The target is an anti-anti-sigma regulatory factor from Streptomyces.

Target sequence: MTAEPQSAQPGMVITAVDARHAEVTLTGHLSTRVLCDLEEWFDDLRLQRADHWVVDMRGVTRIELACAYALLRAVTAHSGTASICGGRRPVLRTLRRVGLDKAAVIVE

Starting nanobody, numbered sequentially along the chain: QVQLVESGGGLVQAGGSLRLSCAASGFTDRIIVMAWFRRAPGKEREFVAAILWSSGRTFYTDSVKGRFTISRDHAKNTVSLQMNSLRPEDTAVYYCAAVITDRYGGIATQYWGQGTRVTVSA

The predicted pose of the binder on its target:
């Protein structure tokens, strides 16, 4: 029996950045309640300037379809490239259902 | 052309240790992530551990947590996997993987090594 993560707030933190690469950590239940916030999170200039994003999804407990599409839109609007790391199997399945694997490298 | 070359596999008794290494070469830009996967006979390839190249953040599958340690050497473009307290269930071919960017096309691609065999005897 495994307890679900608790108290995790949905969010994004830029956890590392250099001139060409940014690491971003997503957390929590990414539901429609944070859809607009999620879109705004990826407008950060440090991400927009980077050639490559690494998106750490270790802390994402669940992602709803609308948020998966929003992530896809952010990745495809970015002129660079992206990788997804650390996602739980159900989360990665949702990302593949929206076609994110065609726009980013999913490390699995 | 990008190459990932694993080394360090072999035969070891249960409770023993092995250190795997994987060197990346032939890339034109940057390593983003390096990782280890394994495939036991008759089973699907499964994730073992990963390390983000810039920050050093690490990821582990639950069954190896506390026993395996992934580390990186920036100067040698090498990832290592220190495997302690080995069990017969750890027997598999271990594969190095890397996500590497290509400066010319702005493309990030996942590359695979050929694998190194680890056998843990009872």
């Amino acid at each position: 029996m495994t307890a679900e993560p608790q108290s995790a707030q949905p969010g994004m933190v830029i956890t590392a950045v250099d001139a060409r690469h940014a690491e971003v950590t997503l957390t929590g239940h990414l539901s429609t309640r944070v859809l607009c916030d999620l879109e705004e999170w990826f407008d950060d200039l440090r991400l927009q300037r980077a050639d490559h994003w690494v998106v750490d999804m270790r802390g994402v407990t669940r992602i709803e379809l609308a948020c998966a599409y929003a992530l896809l839109r952010a990745v495809t609007a970015h002129s660079g490239t992206a990788s997804i790391c650390g996602g739980r199997r159900p989360v990665l399945r949702t990302l593949r259902r929206v076609g994110l694997d065609k726009a980013a490298v999913i490390v699995e | 052309q990008v190459q990932l070359v694993e080394s360090g596999g072999g035969l070891v008794q249960a409770g023993g240790s092995l250190r795997l290494s994987c060197a990346a070469s032939g890339f034109t830009d940057r390593i983003i992530v390096m990782a280890w996967f394994r495939r036991a006979p008759g089973k699907e390839r499964e994730f073992v551990a990963a390390i983000l190249w810039s920050s050093g953040r690490t990821f582990y599958t639950d069954s190896v947590k506390g026993r395996f340690t992934i580390s990186r050497d920036h100067a040698k473009n090498t990832v290592s996997l220190q495997m302690n307290s080995l069990r017969p269930e750890d027997t598999a071919v271990y594969y190095c993987a890397a996500v590497i960017t290509d400066r010319y096309g702005g493309i990030a691609t996942q590359y695979w090594g050929q694998g190194t065999r680890v056998t843990v005897s009872a």

Every structure and binding outcome here comes from computation rather than experiment.

## D29R and F59G

What happens when the binder takes D29R in CDR1 and F59G in CDR2? Predicted affinity is far lower than for the starting design, which remains the running best. D29 originally forms a salt bridge with target R20, and F59 lies against target D56, R58, C85 and G86. The variant cannot be placed reliably on the target. Charge repulsion and loss of the aromatic ring are both plausible causes.

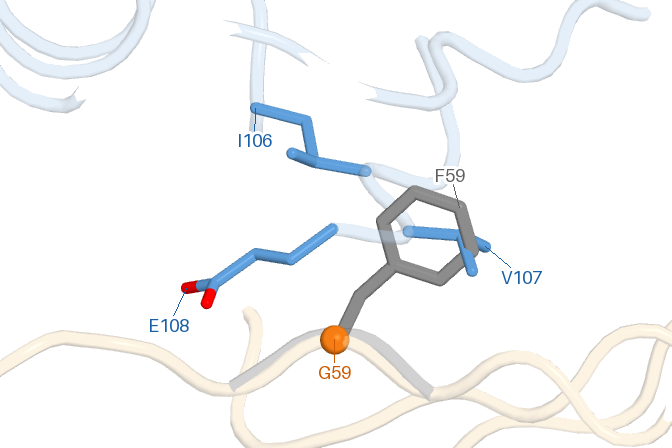
F59G near target I106, V107 and E108, with the old binder laid onto the new pose, the old side chain gray, the new orange and target residues blue. Only one of the repeated predictions is pictured each time, with dashes for its possible hydrogen bonds; some don't hold up in repeat predictions, and the text doesn't count them.

## R30S and R57W

Can the binder trade two arginines through R30S in CDR1 and R57W in CDR2? The pair is predicted to be severely damaging. In the running best, R30 forms a salt bridge with target D18 and a hydrogen bond with target H21, while R57 pairs with target D56. Each also sits near a target arginine, but the lost attractions may outweigh any relief from repulsion. The new pose is too uncertain to interpret.

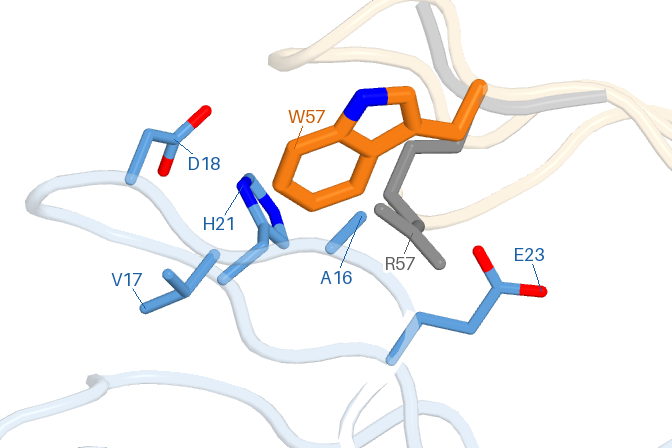
R57W with target A16, V17, D18, H21 and E23, the old binder overlaid on the new pose.

## V33I and S54I

How does the binder fare with two new isoleucines, V33I in CDR1 and S54I in CDR2? Predicted binding is improved, and this variant becomes the running best. Binder position 33 exchanges packing against target C85 for glancing contact with target V54, S83 and V107. Binder S54 only brushes target D18 and E23, whereas I54 rests against target H21. The added nonpolar contact may help, though this variant alone cannot separate the edits.

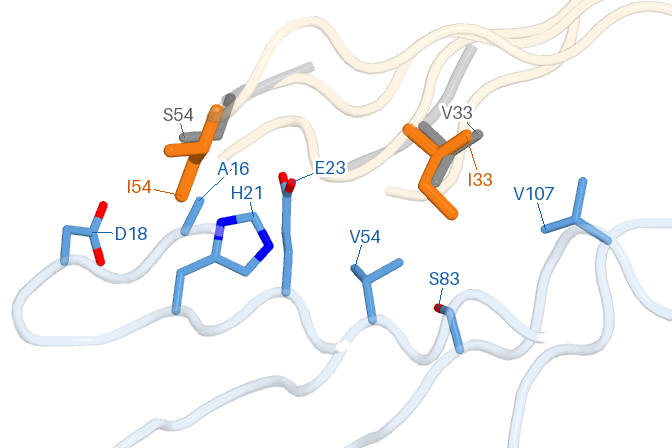
S54I and V33I with target A16, D18, H21, E23, V54, S83 and V107.

## T58Q

Does a longer polar side chain in CDR2, from T58Q, make a difference? Predicted binding is essentially unchanged, so the running best keeps threonine. Both residues make a backbone hydrogen bond with target R58, which may explain the indifference to this swap. Binder framework residue F37 also gains contact with target V107, without evident benefit.

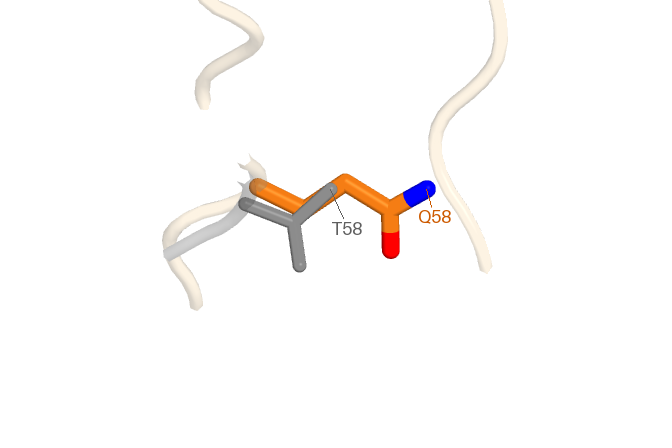
T58Q, with no target residue near enough to draw.

## G106R

What does G106R do by replacing a flexible CDR3 glycine with a long, charged residue? It is predicted to be advantageous and joins the running best. Arginine, like glycine, only grazes target T81, but neighboring binder G105 gains a backbone hydrogen bond to that threonine. The effect may therefore be indirect, with the less flexible residue favoring a useful loop shape.

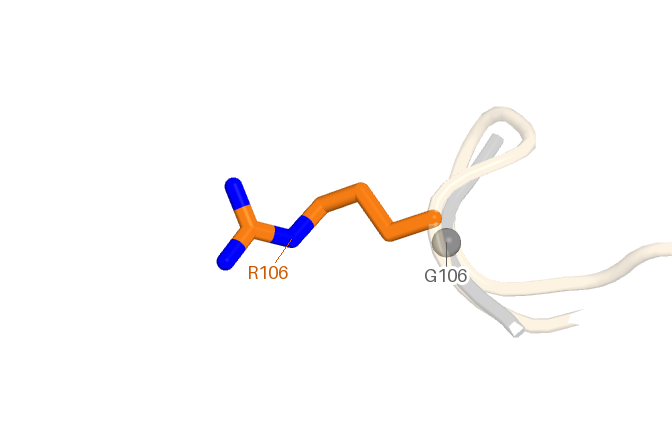
G106R, with no target residue within drawing distance.

## Q110M

How does the target receive Q110M in the binder's CDR3? Predicted affinity is higher, and the edit is carried forward. Glutamine lies against target V105, while methionine reaches both V105 and V107. A flexible, nonpolar side chain probably suits these valines better than a polar amide does. Elsewhere, binder R30 gains packing with target R20, and binder F47 with target V107.

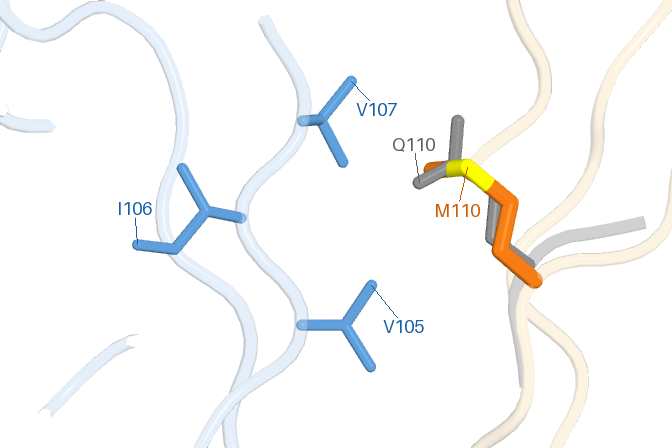
Q110M beside target V105, I106 and V107.

## D29S

What follows when D29S removes a negative charge from CDR1? The edit is predicted to impair binding and is not kept. Aspartate forms a salt bridge with target R20, whereas the shorter, neutral serine finds no lasting partner. Because this edit comes alone, it suggests that the charge pair contributes to the running best.

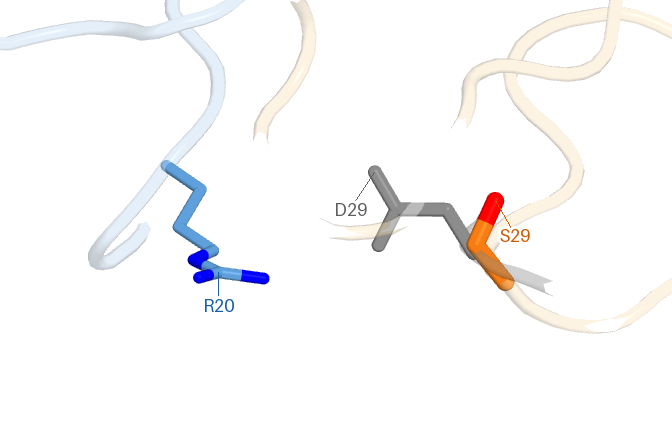
D29S and target R20.

## S55L and R106M

How do two hydrophobic replacements, S55L in CDR2 and R106M in CDR3, play out? Predicted binding is sharply reduced, and the running best stands. Binder S55 holds target E23 through two hydrogen bonds, one involving backbone, while leucine merely lies against it. Binder R106 skims target S79 and T81, and methionine skims only T81. The lost bonds to the glutamate are the likelier cause, but the CDR3 edit may share the blame.

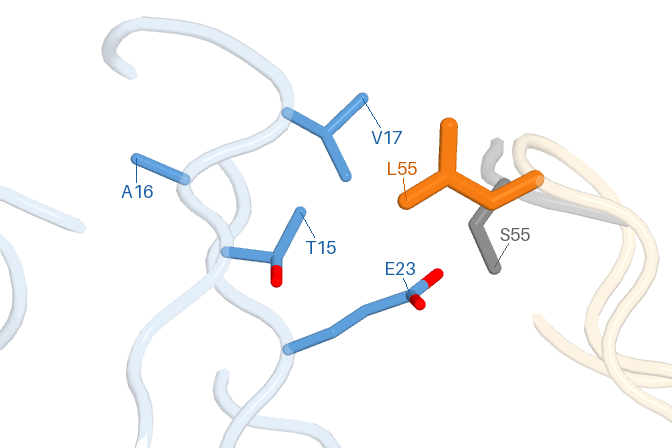
S55L among target T15, A16, V17 and E23.

## I32D

What if I32D puts an acid in place of a hydrophobic CDR1 residue? Predicted affinity is lower than for the running best, so the edit is dropped. Isoleucine rests against target H21 and H52; aspartate keeps the H52 contact and hydrogen bonds to H21. Further hydrogen bonds appear from binder I54 to target E23 and from binder T101 to target H52. However, target R20 loses its salt bridge with binder D29 and its packing with binder R30. Those losses, perhaps with the cost of shielding a charge from water, seem to outweigh the new bonds.

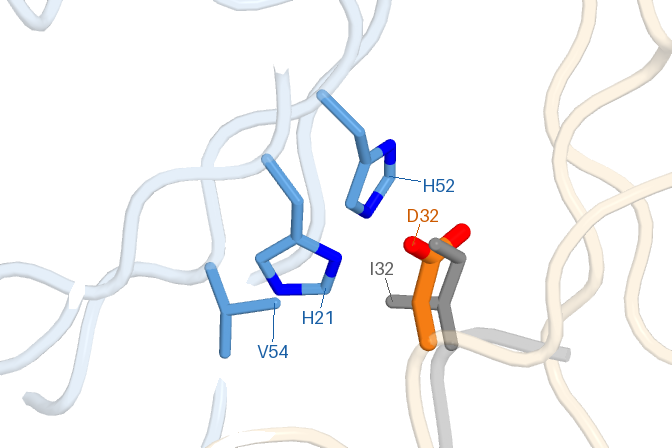
I32D with target H21, H52 and V54.

## M110Y

Does an aromatic ring suit CDR3 when it arrives as M110Y? The edit is predicted to be damaging, and methionine stays. Tyrosine retains contact with target V105 but gives up target V107, possibly because a rigid ring adapts less readily to the two valines. CDR1 is affected too: binder D29 and R30 lose their salt bridges to target R20 and D18, respectively, and R30 no longer lies against R20.

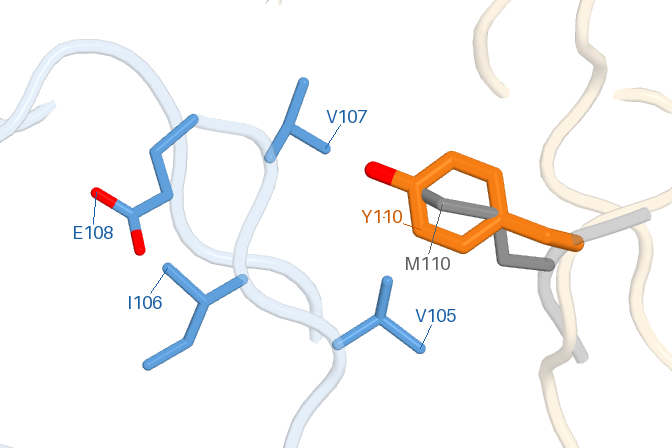
M110Y alongside target V105, I106, V107 and E108.

## G105Q

What comes of giving a CDR3 glycine a side chain through G105Q? The edit is predicted to be tolerated, with no clear gain, and is not adopted. Binder G105 makes a backbone hydrogen bond with target T81, while glutamine has no persistent target contact. That bond thus looks dispensable, which weakens it as an explanation for the earlier effect of G106R.

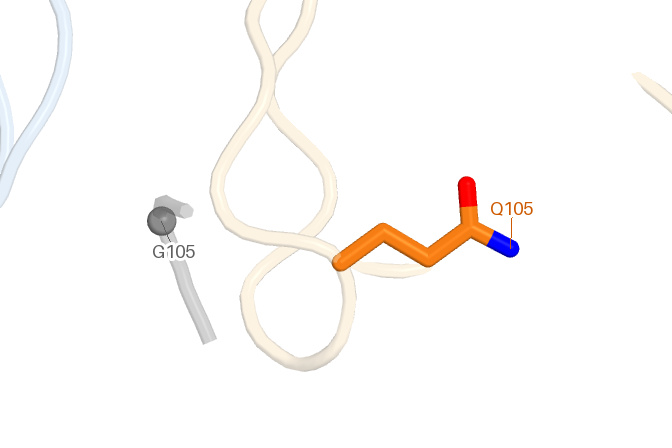
G105Q, with the old binder laid onto the new pose and no target residue close enough to show.

## I107N

How does the binder respond when I107N makes a CDR3 residue polar? Predicted affinity stays about level, leaving the running best in place. Isoleucine and asparagine both make only faint contact with target T81. A side chain so lightly engaged probably has little influence on the interface.

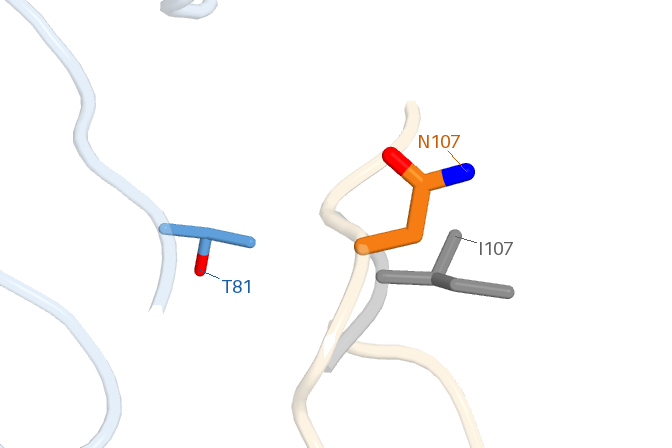
I107N near target T81.

## T58D and V99L

What is the effect of combining T58D in CDR2 with V99L in CDR3? Together they are predicted to impair binding greatly, and neither is kept. Locally, little changes: binder position 58 retains its backbone hydrogen bond with target R58, and position 99 still meets target V105. Elsewhere, binder D29 loses its salt bridge to target R20, binder I32 parts from target H52, and binder M110 from target V105. The larger leucine may displace its neighbors, although the new charge cannot be ruled out.

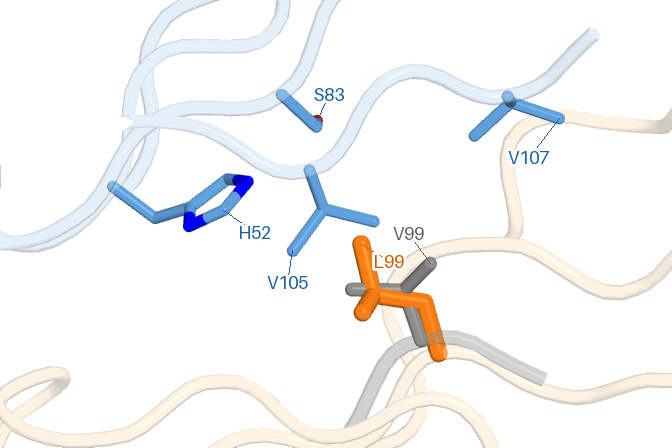
V99L with target H52, S83, V105 and V107.

## I32A

What happens when I32A trims this CDR1 side chain to a methyl group? The edit is predicted to improve binding, giving a new running best. Where isoleucine presses against target H21 and H52, alanine only brushes those histidines and target E23 and V54. Binder R30 also loses its salt bridge with target D18. In return, binder L52 gains packing with target C85, and binder I54 with target A16 and V17. A small, neutral residue may let CDR2 settle closer without the charge that aspartate brings.

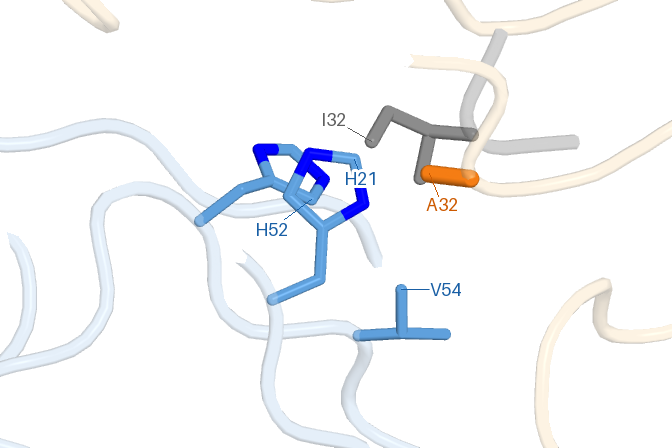
I32A beside target H21, H52 and V54.

## I54N

How does an amide compare with a hydrocarbon in CDR2, as in I54N? Predicted binding is reduced, so isoleucine remains. In the running best, binder I54 lies across target A16, V17, D18, H21 and E23 and makes a backbone hydrogen bond with E23. Asparagine keeps that bond and adds one to target D18, but loses the packing. One polar bond appears to be a poor exchange for such broad contact.

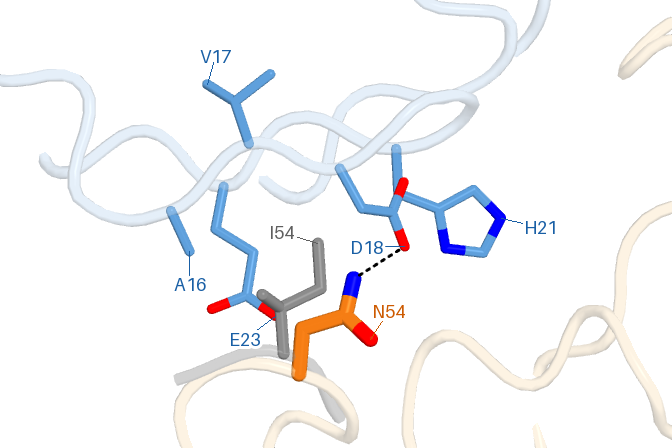
I54N with target A16, V17, D18, H21 and E23.

## I54S

What if I54S restores the binder's original serine here? Predicted affinity is much lower, and the running best is retained. Serine hydrogen bonds to target D18, keeps the backbone bond with target E23 and lies against both. It lacks isoleucine's packing with target A16, V17 and H21. This reversal isolates one of the two earlier isoleucine edits and supports a need for nonpolar bulk at binder position 54, at least in the present background.

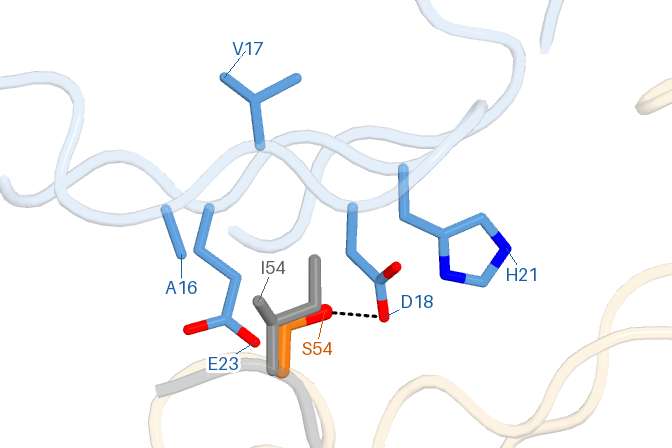
I54S among target A16, V17, D18, H21 and E23.

## S55Y and V99H

How does the binder fare with two added rings, S55Y in CDR2 and V99H in CDR3? The combination is predicted to be highly damaging and is discarded. Beforehand, binder S55 hydrogen bonds to target E23, and binder V99 lightly contacts target H52, S83, V105 and V107. No dependable pose emerges for the variant. Either ring could crowd the interface, and tyrosine may be unable to reproduce serine's bonds.

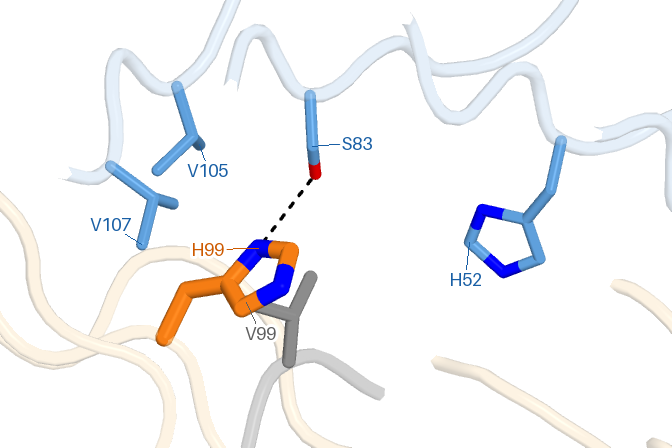
V99H with target H52, S83, V105 and V107.

## A108V

Does a little more bulk in CDR3, from A108V, change anything? Predicted binding is about the same, and the running best keeps alanine. Alanine rests against target T81, while valine also reaches target H52 and V105. Binder R30 regains its salt bridge with target D18 and its packing with target H21. The contacts do not explain why these additions bring no clear benefit.

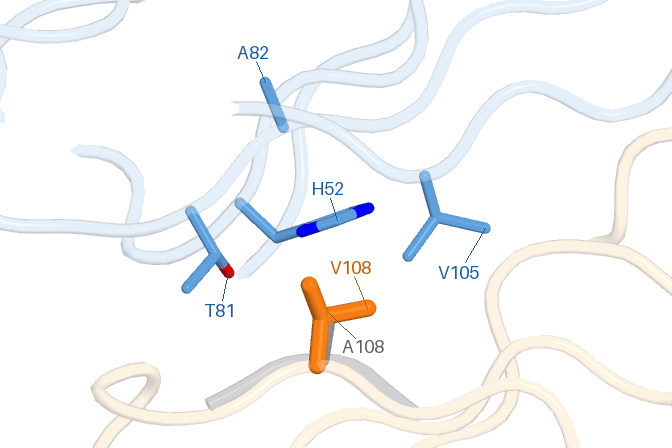
A108V near target H52, T81, A82 and V105.

## What the predictions favor

The best design overall carries I32A, V33I, S54I, G106R and Q110M. Its predicted binding is greatly improved over the start, and its interface is modelled with confidence.

Final sequence: QVQLVESGGGLVQAGGSLRLSCAASGFTDRIAIMAWFRRAPGKEREFVAAILWISGRTFYTDSVKGRFTISRDHAKNTVSLQMNSLRPEDTAVYYCAAVITDRYGRIATMYWGQGTRVTVSA

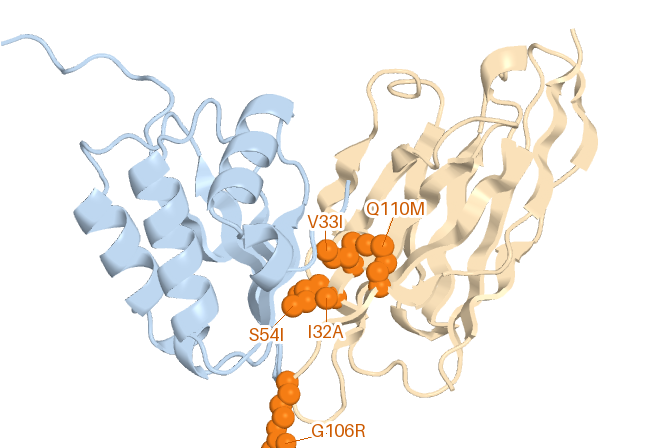
The whole final complex, with the target pale blue, the binder pale orange and the side chains that differ from the start as orange spheres.

The predictions favor a binder whose CDR2 covers the target's strands. The clearest preference is for a bulky nonpolar residue at binder position 54, where isoleucine spans target A16, V17, D18, H21 and E23. Nearby, binder S55 offers a small hydrogen bonding group to target E23, binder R57 a positive charge to target D56, and binder F59 an aromatic ring to the surface around target C85. These three appear worth keeping, though the evidence comes only from paired edits.

In CDR3, the models prefer flexible, nonpolar M110 against target V105 and V107, with binder framework residues F37 and F47 meeting target E108. They also favor arginine over glycine at binder position 106, despite its scant contact. In CDR1, they favor a small, neutral residue at 32 and aspartate over serine at 29, although the salt bridge to target R20 is not a clear feature of the final model.

The predictions argue against small polar residues at binder position 54, an acid at 32 and tyrosine at 110. They also suggest caution in enlarging binder positions 55 and 99, again on the basis of paired edits. Binder positions 58, 105, 107 and 108 each accept the single edit tried without a clear gain, and extra contacts or hydrogen bonds alone do not ensure higher predicted affinity.